Interviewer: How does a binder cover a patch of valine, isoleucine and phenylalanine while also satisfying the histidines and charged side chains beside it? That is the problem at this site on the glucose-specific EIIA component of the Salmonella typhi PTS system.

The target sequence is: GLFDKLKSLVSDDKKDTGTIEIVAPLSGEIVNIEDVPDVVFAEKIVGDGIAIKPTGNKMVAPVDGTIGKIFETNHAFSIESDSGIELFVHFGIDTVELKGEGFKRIAEEGQRVKVGDPVIEFDLPLLEEKAKSTLTPVVISNMDEIKELIKLSGSVTVGETPVIRIKK

The starting nanobody is: AVQLQASGGGFVQPGGSLRLSCAASGFIIVAFTIGWFRQAPGKEREFVSAIDGLEGDTYYADSVKGRFTISRDNSKNTVYLQMNSLRAEDTATYYCAALKGWRFETSEPSDYQYWGQGTQVTVSS

Modelled complex:
């Protein structure tokens, strides 16, 4: 009826309320995951997503959720969103070999977080000098739990700009 | 098909050593956490040790820390548990299991998706 059509028009102003957005965990430029120089990520063995060529100095929570693991050398972390999405953020390639140099852990494993909460700080000039690559995979590790993954592109601001949209 | 094949159990005297192997097929361990659990008769399955396949971070139950060493060889898609200074209370069936992804809690059996057949370890004089 007419009232149903009016409700539909109002809902259209809200846009796509069933879509889960993943925000940039670090600032930079989105690149295709396939261009990352590590077959584990490029062939999506760990999961599907995007990478970011970094320009800032911090990694933050890309979703509301719970910090899973922060790797011993502080270069990577996992997070389970309140919506059941498991994300993995891995700064650079072969960065475990730097043995923690250039990284400072801010959050704790098991910590409840909201989008934008700091997780790890990093020294970009040092990492650009010493790392094989600073390209930073941002991937969903539980791909079998989602129906649609939409990858975005362009320049992104940490804690603000969406990088991925998901429908479960 | 996904399989985990645990092997290397046996009969050993107290103070002895054994090395268990967990060979994976149908998946690549690099994207998983591999855990060892054990179960003695009449007891619940308990956590022993875990390792992540990506970077090799390790976890140990307090009861085995300093005596057991977990390791991996990604080229063989296999995880190992070196058990030294064995005691009678280490007698159990040992199981390896796989958890897709990485979490701060590695000790809960219900979080692991794939389980191997057990291998018996018996420590007795």
């Amino acid at each position: 009826g007419l009232f149903d059509k009016l409700k539909s028009l109002v809902s259209d102003d809200k846009k796509d309320t069933g879509t889960i957005e993943i925000v940039a965990p670090l600032s930079g430029e989105i690149v295709n995951i396939e261009d990352v120089p590590d077959v584990v990520f490029a062939e999506k063995i760990v999961g599907d997503g995007i990478a970011i060529k970094p320009t800032g100095n911090k990694m933050v929570a890309p979703v509301d959720g719970t910090i899973g693991k922060i790797f011993e050398t502080n270069h990577a972390f996992s997070i389970e969103s309140d919506s059941g999405i498991e994300l993995f953020v891995h700064f650079g390639i072969d960065t475990v070999e730097l043995k923690g140099e250039g990284f400072k852990r801010i959050a704790e494993e098991g910590q409840r977080v909201k989008v934008g909460d700091p997780v790890i700080e990093f020294d970009l000039p040092l990492l650009e000098e010493k790392a094989k690559s600073t390209l930073t995979p941002v991937v969903i590790s539980n791909m079998d739990e989602i129906k649609e993954l939409i990858k975005l592109s362009g320049s992104v601001t940490v804690g603000e700009t969406p990088v991925i949209r998901i429908k479960k | 098909a996904v399989q985990l094949q645990a092997s290397g159990g046996g009969f050993v005297q107290p103070g002895g050593s054994l090395r268990l192997s967990c060979a994976a097929s149908g998946f690549i361990i690099v994207a998983f956490t591999i855990g060892w659990f054990r179960q003695a008769p009449g007891k619940e399955r308990e956590f022993v040790s875990a390792i992540d396949g990506l970077e090799g971070d390790t976890y140990y139950a307090d009861s085995v820390k300093g005596r057991f060493t977990i390791s991996r060889d990604n080229s063989k898609n296999t995880v190992y548990l070196q058990m030294n200074s064995l005691r009678a209370e280490d007698t159990a069936t040992y199981y390896c299991a796989a958890l897709k992804g990485w979490r701060f809690e590695t000790s809960e059996p219900s979080d692991y998706q794939y389980w191997g057949q057990g291998t018996q370890v018996t420590v007795s004089s």

Designer: All structures and binding changes here are computed, with no measurement to confirm them. Numbering runs sequentially along each chain, without an antibody scheme. Each round mutates the parent sequence, meaning the best nanobody so far, and residues are the nanobody's unless I assign them to the target.

Interviewer: What do Glu55Asp and Trp102Phe do in round one?

Designer: Predicted affinity is about unchanged, so the parent sequence stays. In CDR2, the shorter Asp55 keeps its hydrogen bond to target His75 but loses the one to target His90. In CDR3, Phe102 still lies against the target's Lys69, Phe71 and Phe88, but no longer its Val46.

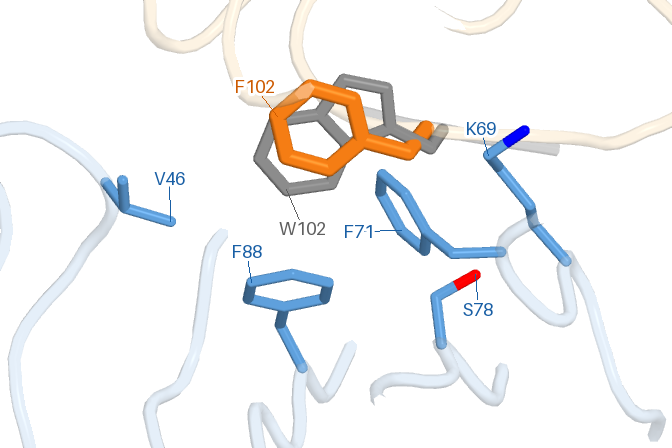
Trp102Phe is shown with the old side chain gray, the new one orange, and target Val46, Lys69, Phe71, Ser78 and Phe88 blue. In every panel, a dashed line is a polar contact in that particular model; only those that persist from model to model count as bonds in the text.

Interviewer: And those mutations together with Ala31Gly and Asp52Glu?

Designer: Predicted affinity decreases sharply. The nanobody shifts, Phe102 leaves target Lys69 and Phe71, and Val30 leaves target Val40. Comparison with round one implicates the added pair.

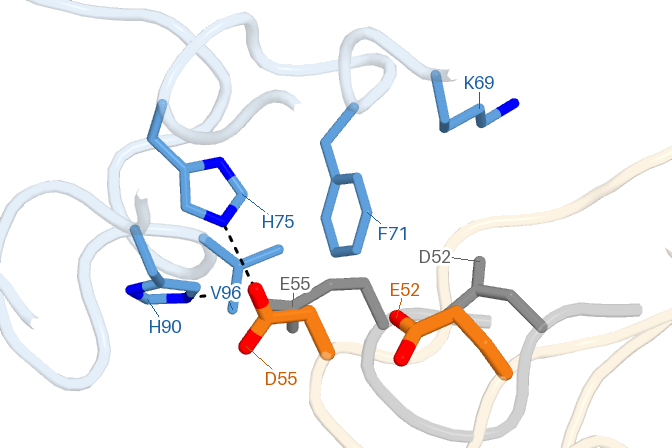
Glu55Asp and Asp52Glu appear with target Lys69, Phe71, His75 and His90.

Interviewer: Round three combines Ile28Phe, Phe32Tyr, Glu55Asp and Trp102Phe.

Designer: Predicted affinity increases slightly, making this the parent sequence. In CDR1, Phe28 rests on target Ile45 as isoleucine did, while Tyr32 has no lasting contact. Asp55 now hydrogen bonds to both target His75 and His90. The CDR1 pair distinguishes this from round one, but neither mutation is isolated.

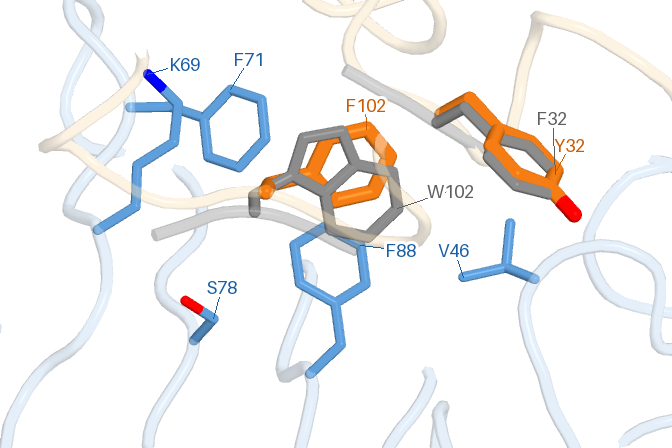
Trp102Phe and Phe32Tyr appear with target Val46, Phe71 and Phe88.

Interviewer: What about Val30Ile, Ile34Val, Leu54Ile and Thr106Leu?

Designer: They decrease predicted affinity. Ile30 stays on target Val40, Ile54 adds target Val46, and positions 34 and 106 make no steady contact. Phe104 loses its backbone hydrogen bond with target Gly68, which may contribute.

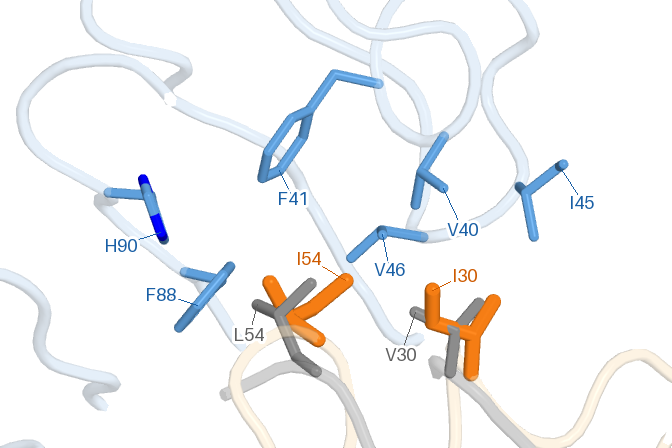
Leu54Ile and Val30Ile appear with target Val40, Val46 and Phe88.

Interviewer: Asp52Glu with Glu108Gly?

Designer: Predicted affinity holds roughly level, and neither is kept. The longer Glu52 reaches target Lys69 as well as target Phe71, while position 108 stays out of contact. Phe104 loses the same backbone bond here, so that loss alone probably cannot explain round four.

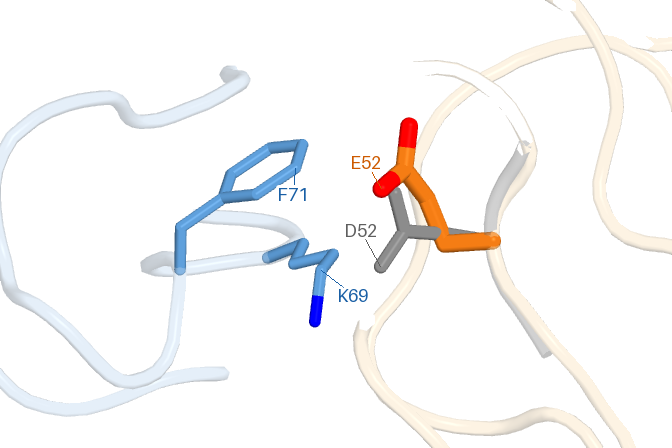
Asp52Glu is drawn with target Lys69 and Phe71.

Interviewer: Round six has Ala31Gly, Asp52Glu and Thr106Val.

Designer: Predicted affinity probably decreases. Glycine lacks the methyl group of Ala31, and the contact with target Ile45 goes. Glu52 stays on target Phe71, but Arg103 loses its salt bridge to target Glu86.

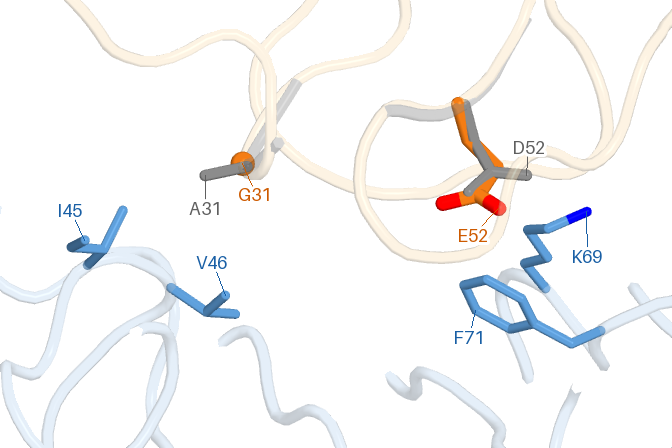
Asp52Glu and Ala31Gly appear with target Ile45, Val46, Lys69 and Phe71.

Interviewer: How do Ile29Val, Val30Ile, Asp52Thr and Lys100Ala fare?

Designer: There is a large decrease in predicted affinity. In the parent sequence, Val30 meets target Val40 and Asp52 meets target Phe71. The mutant cannot be placed reliably, so contacts offer no explanation.

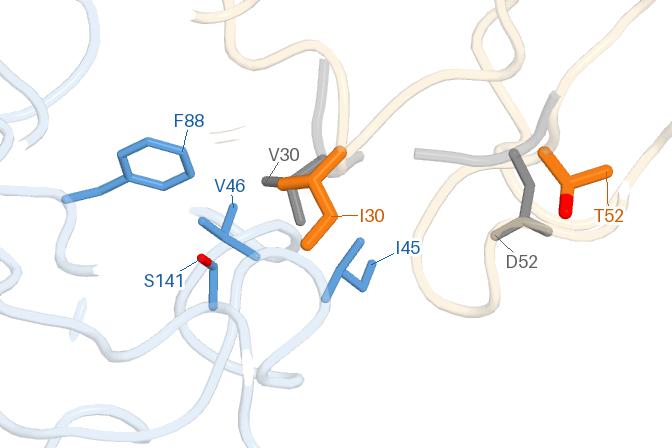
Val30Ile and Asp52Thr appear with target Ile45, Val46, Phe88 and Ser141, the old binder overlaid on the new pose.

Interviewer: And Ala31Lys, Asp55Phe and Phe104Lys?

Designer: Predicted affinity decreases steeply, with no dependable binding geometry. Phenylalanine cannot reproduce the hydrogen bonds from Asp55 to the target histidines, and the lysines put charge where nonpolar side chains met the target. Any of these could matter.

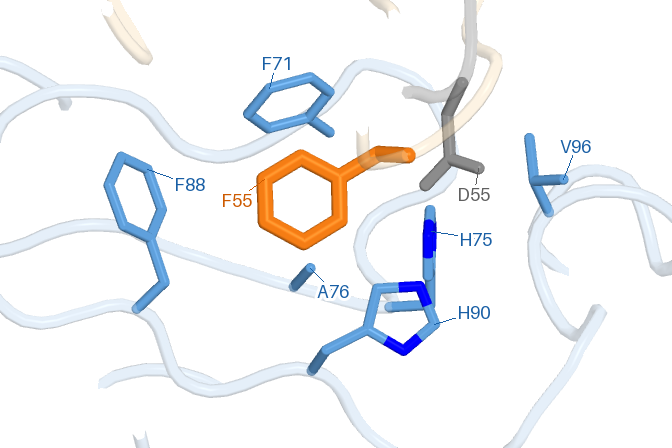
Asp55Phe is drawn with target Phe71, His75, His90 and Val96.

Interviewer: Round nine pairs Ala31Gly and Asp52Glu alone.

Designer: Predicted affinity decreases greatly. Glu52 keeps target Phe71, but CDR1 loosens: Gly31 only grazes the surface, Phe28 leaves target Ile45, and Val30 leaves target Val40. Since Glu52 is tolerated in round five, glycine seems costly in this particular combination.

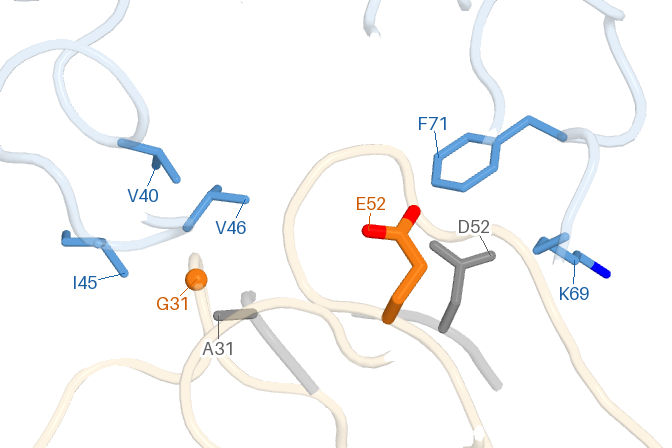
Asp52Glu and Ala31Gly appear with target Val40, Ile45, Lys69 and Phe71.

Interviewer: What follows from Phe28Ser, Asp55Glu, Phe104Val and Thr106Val?

Designer: A decrease in predicted affinity. Glu55 preserves the hydrogen bonds to the target histidines, but Ser28 hardly reaches target Ile45, and Val104 keeps target Glu109 while losing target Gly68 and Gly110. Removing the rings plausibly leaves less surface buried.

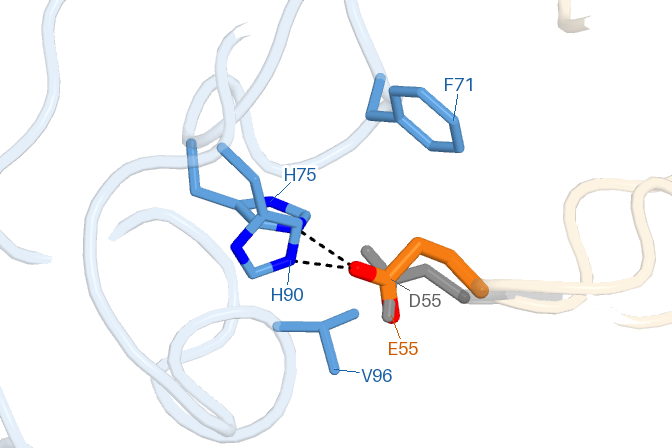
Asp55Glu is drawn with target Phe71, His75, His90 and Val96.

Interviewer: Ala31Gly with Leu54Ile?

Designer: Predicted affinity increases slightly, and both enter the parent sequence. Leu54 touched target Phe88, whereas Ile54, branched nearer the backbone, adds target Phe41 and Val46. That may offset CDR1 loosening from target Val40 and Ile45. Each mutation also appears in less favorable designs, so context seems to matter.

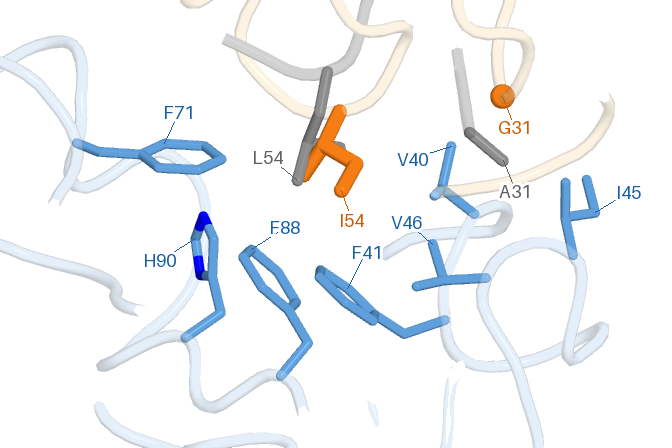
Leu54Ile and Ala31Gly appear with target Phe41, Ile45, Val46 and Phe88.

Interviewer: Round twelve brings Ile54Ser and Phe104His.

Designer: Predicted affinity decreases sharply, and the placement becomes uncertain. Ile54 sat among hydrophobic target residues, and Phe104 against a surface including target Ile67, Gly68 and Ile79. More polar replacements probably suit those surfaces less well.

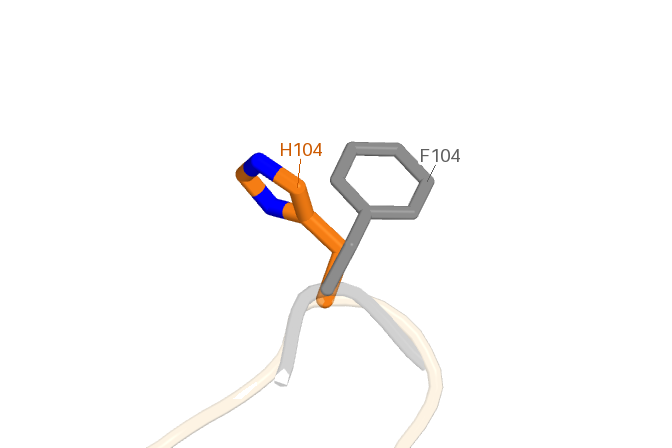
Phe104His is shown with the old binder overlaid on the new pose and no target residue near enough to draw.

Interviewer: What about Thr33Val and Asp52Glu?

Designer: They greatly decrease predicted affinity. Val33 makes no stable contact and Glu52 remains on target Phe71, but the nanobody moves. Ile54 comes off target Val46 and Phe88, and Asp57 stops packing against target Lys69, which may account for the loss.

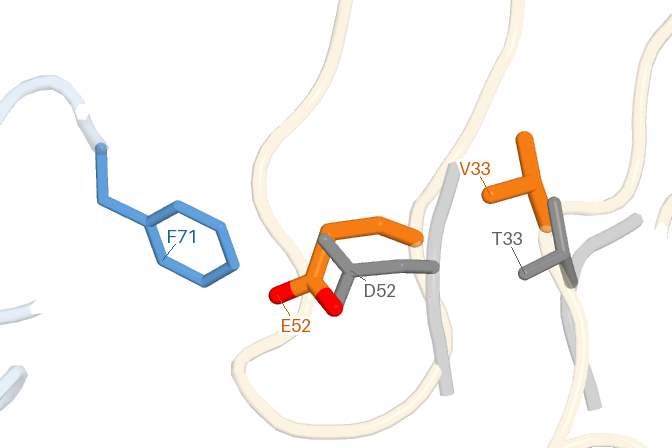
Asp52Glu and Thr33Val are drawn with target Phe71.

Interviewer: And Asp52Val, Asp55Val, Lys100Trp and Arg103Asn?

Designer: Predicted affinity shows a large decrease, without a trustworthy structure. The mutations remove the acid that bonded to the target histidines and the charge that paired with target Glu86, though their effects cannot be separated.

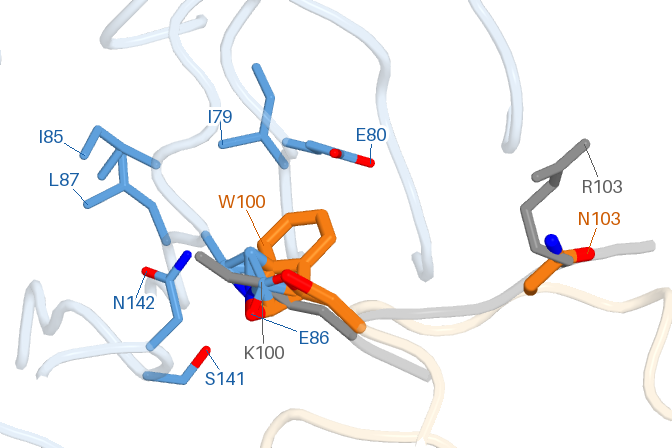
Lys100Trp and Arg103Asn appear with target Glu80, Glu86, Ser141 and Asn142, the old binder overlaid on the new pose.

Interviewer: Round fifteen combines Thr33Val, Asp52Glu and Thr106Val.

Designer: Predicted affinity increases, and this becomes the parent sequence. Glu52 touches target Lys69 as well as target Phe71, while Phe28 and Val30 regain target Ile45 and Val40. Only Thr106Val separates this from round thirteen, so it makes the difference in this background. Yet position 106 has no steady target contact before or after; an effect on CDR3 shape is only a guess.

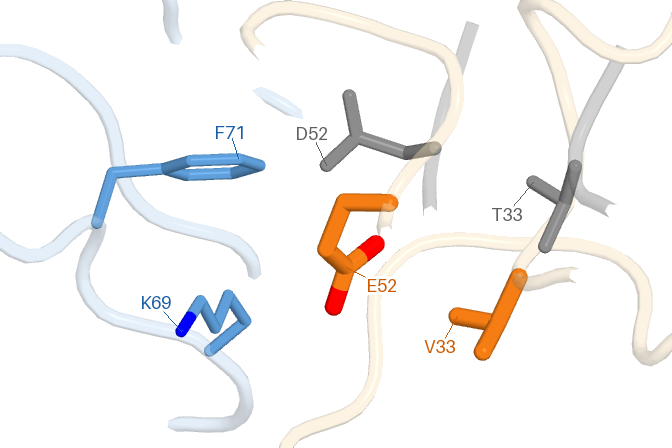
Asp52Glu and Thr33Val appear with target Lys69 and Phe71.

Interviewer: Phe28Met with Phe104Gln?

Designer: That pair decreases predicted affinity. Met28 still meets target Ile45. Gln104 gains a hydrogen bond to the backbone of target Gly110 but gives up packing against target Gly68 and Lys69, and Arg103 loses its salt bridge. The new bond apparently does not compensate.

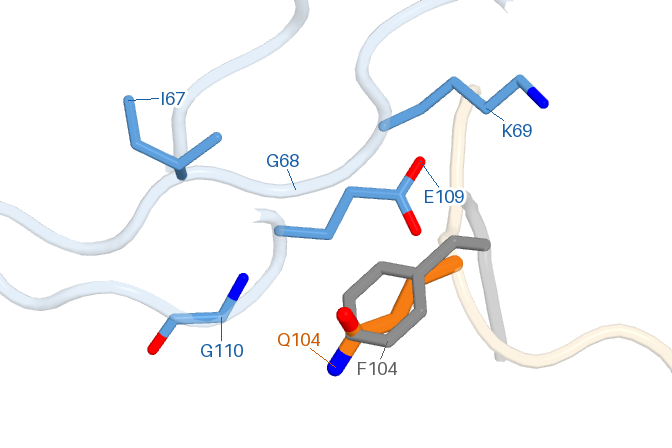
Phe104Gln is drawn with target Gly68, Lys69, Glu109 and Gly110.

Interviewer: How about Val30Phe, Tyr59Gln and Phe104Asn?

Designer: Predicted affinity decreases by a wide margin. Phe30 adds target Ile45, but Gln59 loses the tyrosine's hydrogen bond to target Lys69, Asn104 holds only target Glu109, and Ile54 leaves target Phe88. Those losses likely outweigh the gain.

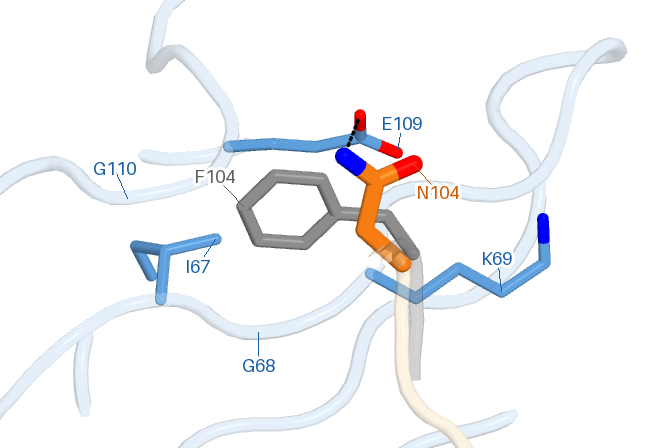
Phe104Asn is drawn with target Gly68, Lys69, Glu109 and Gly110.

Interviewer: And Phe28Leu, Glu52Asp and Ile54Phe?

Designer: Predicted affinity decreases steeply. Leu28 keeps target Ile45, Asp52 forms a salt bridge with target Lys69, and Phe54 spreads onto target Phe41, Val46 and His90. However, Asp55 loses its hydrogen bonds to the target histidines, perhaps displaced by the neighboring ring.

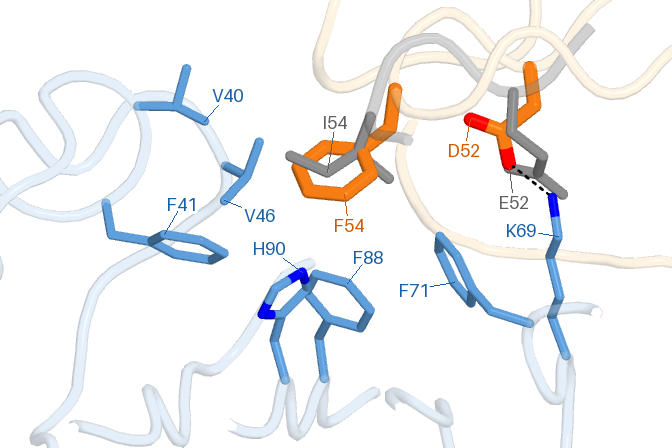
Ile54Phe and Glu52Asp appear with target Phe41, Lys69, Phe71, Phe88 and His90.

Interviewer: Which design comes out best overall?

Designer: The one from round fifteen, with a confidently modelled interface and a large increase in predicted affinity over the start. It carries Ile28Phe, Ala31Gly, Phe32Tyr, Thr33Val, Asp52Glu, Leu54Ile, Glu55Asp, Trp102Phe and Thr106Val.

Its sequence is: AVQLQASGGGFVQPGGSLRLSCAASGFFIVGYVIGWFRQAPGKEREFVSAIEGIDGDTYYADSVKGRFTISRDNSKNTVYLQMNSLRAEDTATYYCAALKGFRFEVSEPSDYQYWGQGTQVTVSS

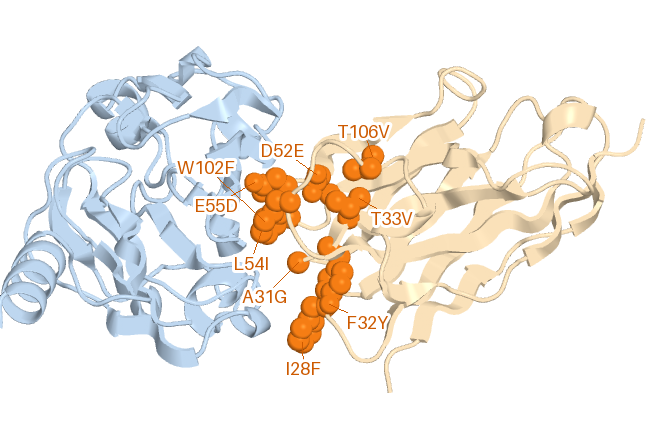
The whole complex shows the target in pale blue and the binder in pale orange, with side chains that differ from the start as orange spheres.

Interviewer: So what does this target want from a binder?

Designer: The predictions favor hydrophobic cover with well-placed polar anchors. Phe28 and Val30 cover target Ile45 and Val40, Ile54 meets target Phe71 and Phe88, and Phe102 meets target Val46 and Phe88. Phenylalanine at 104 lies along target Gly68, Lys69, Glu109 and Gly110.

Among the polar positions, they favor an acid at 55 for target His75 and His90, arginine at 103 for target Glu86, and Glu52, Asp57 and Tyr59 around target Lys69.

They disfavor designs with a nonpolar residue at 55, serine or phenylalanine at 54, or smaller or more polar residues at 104, although all those mutations come with others. Gly31 and Glu52 depend on context, and together they are favored only alongside Val33, Ile54 and Val106, so even positions that never steadily touch the target deserve attention.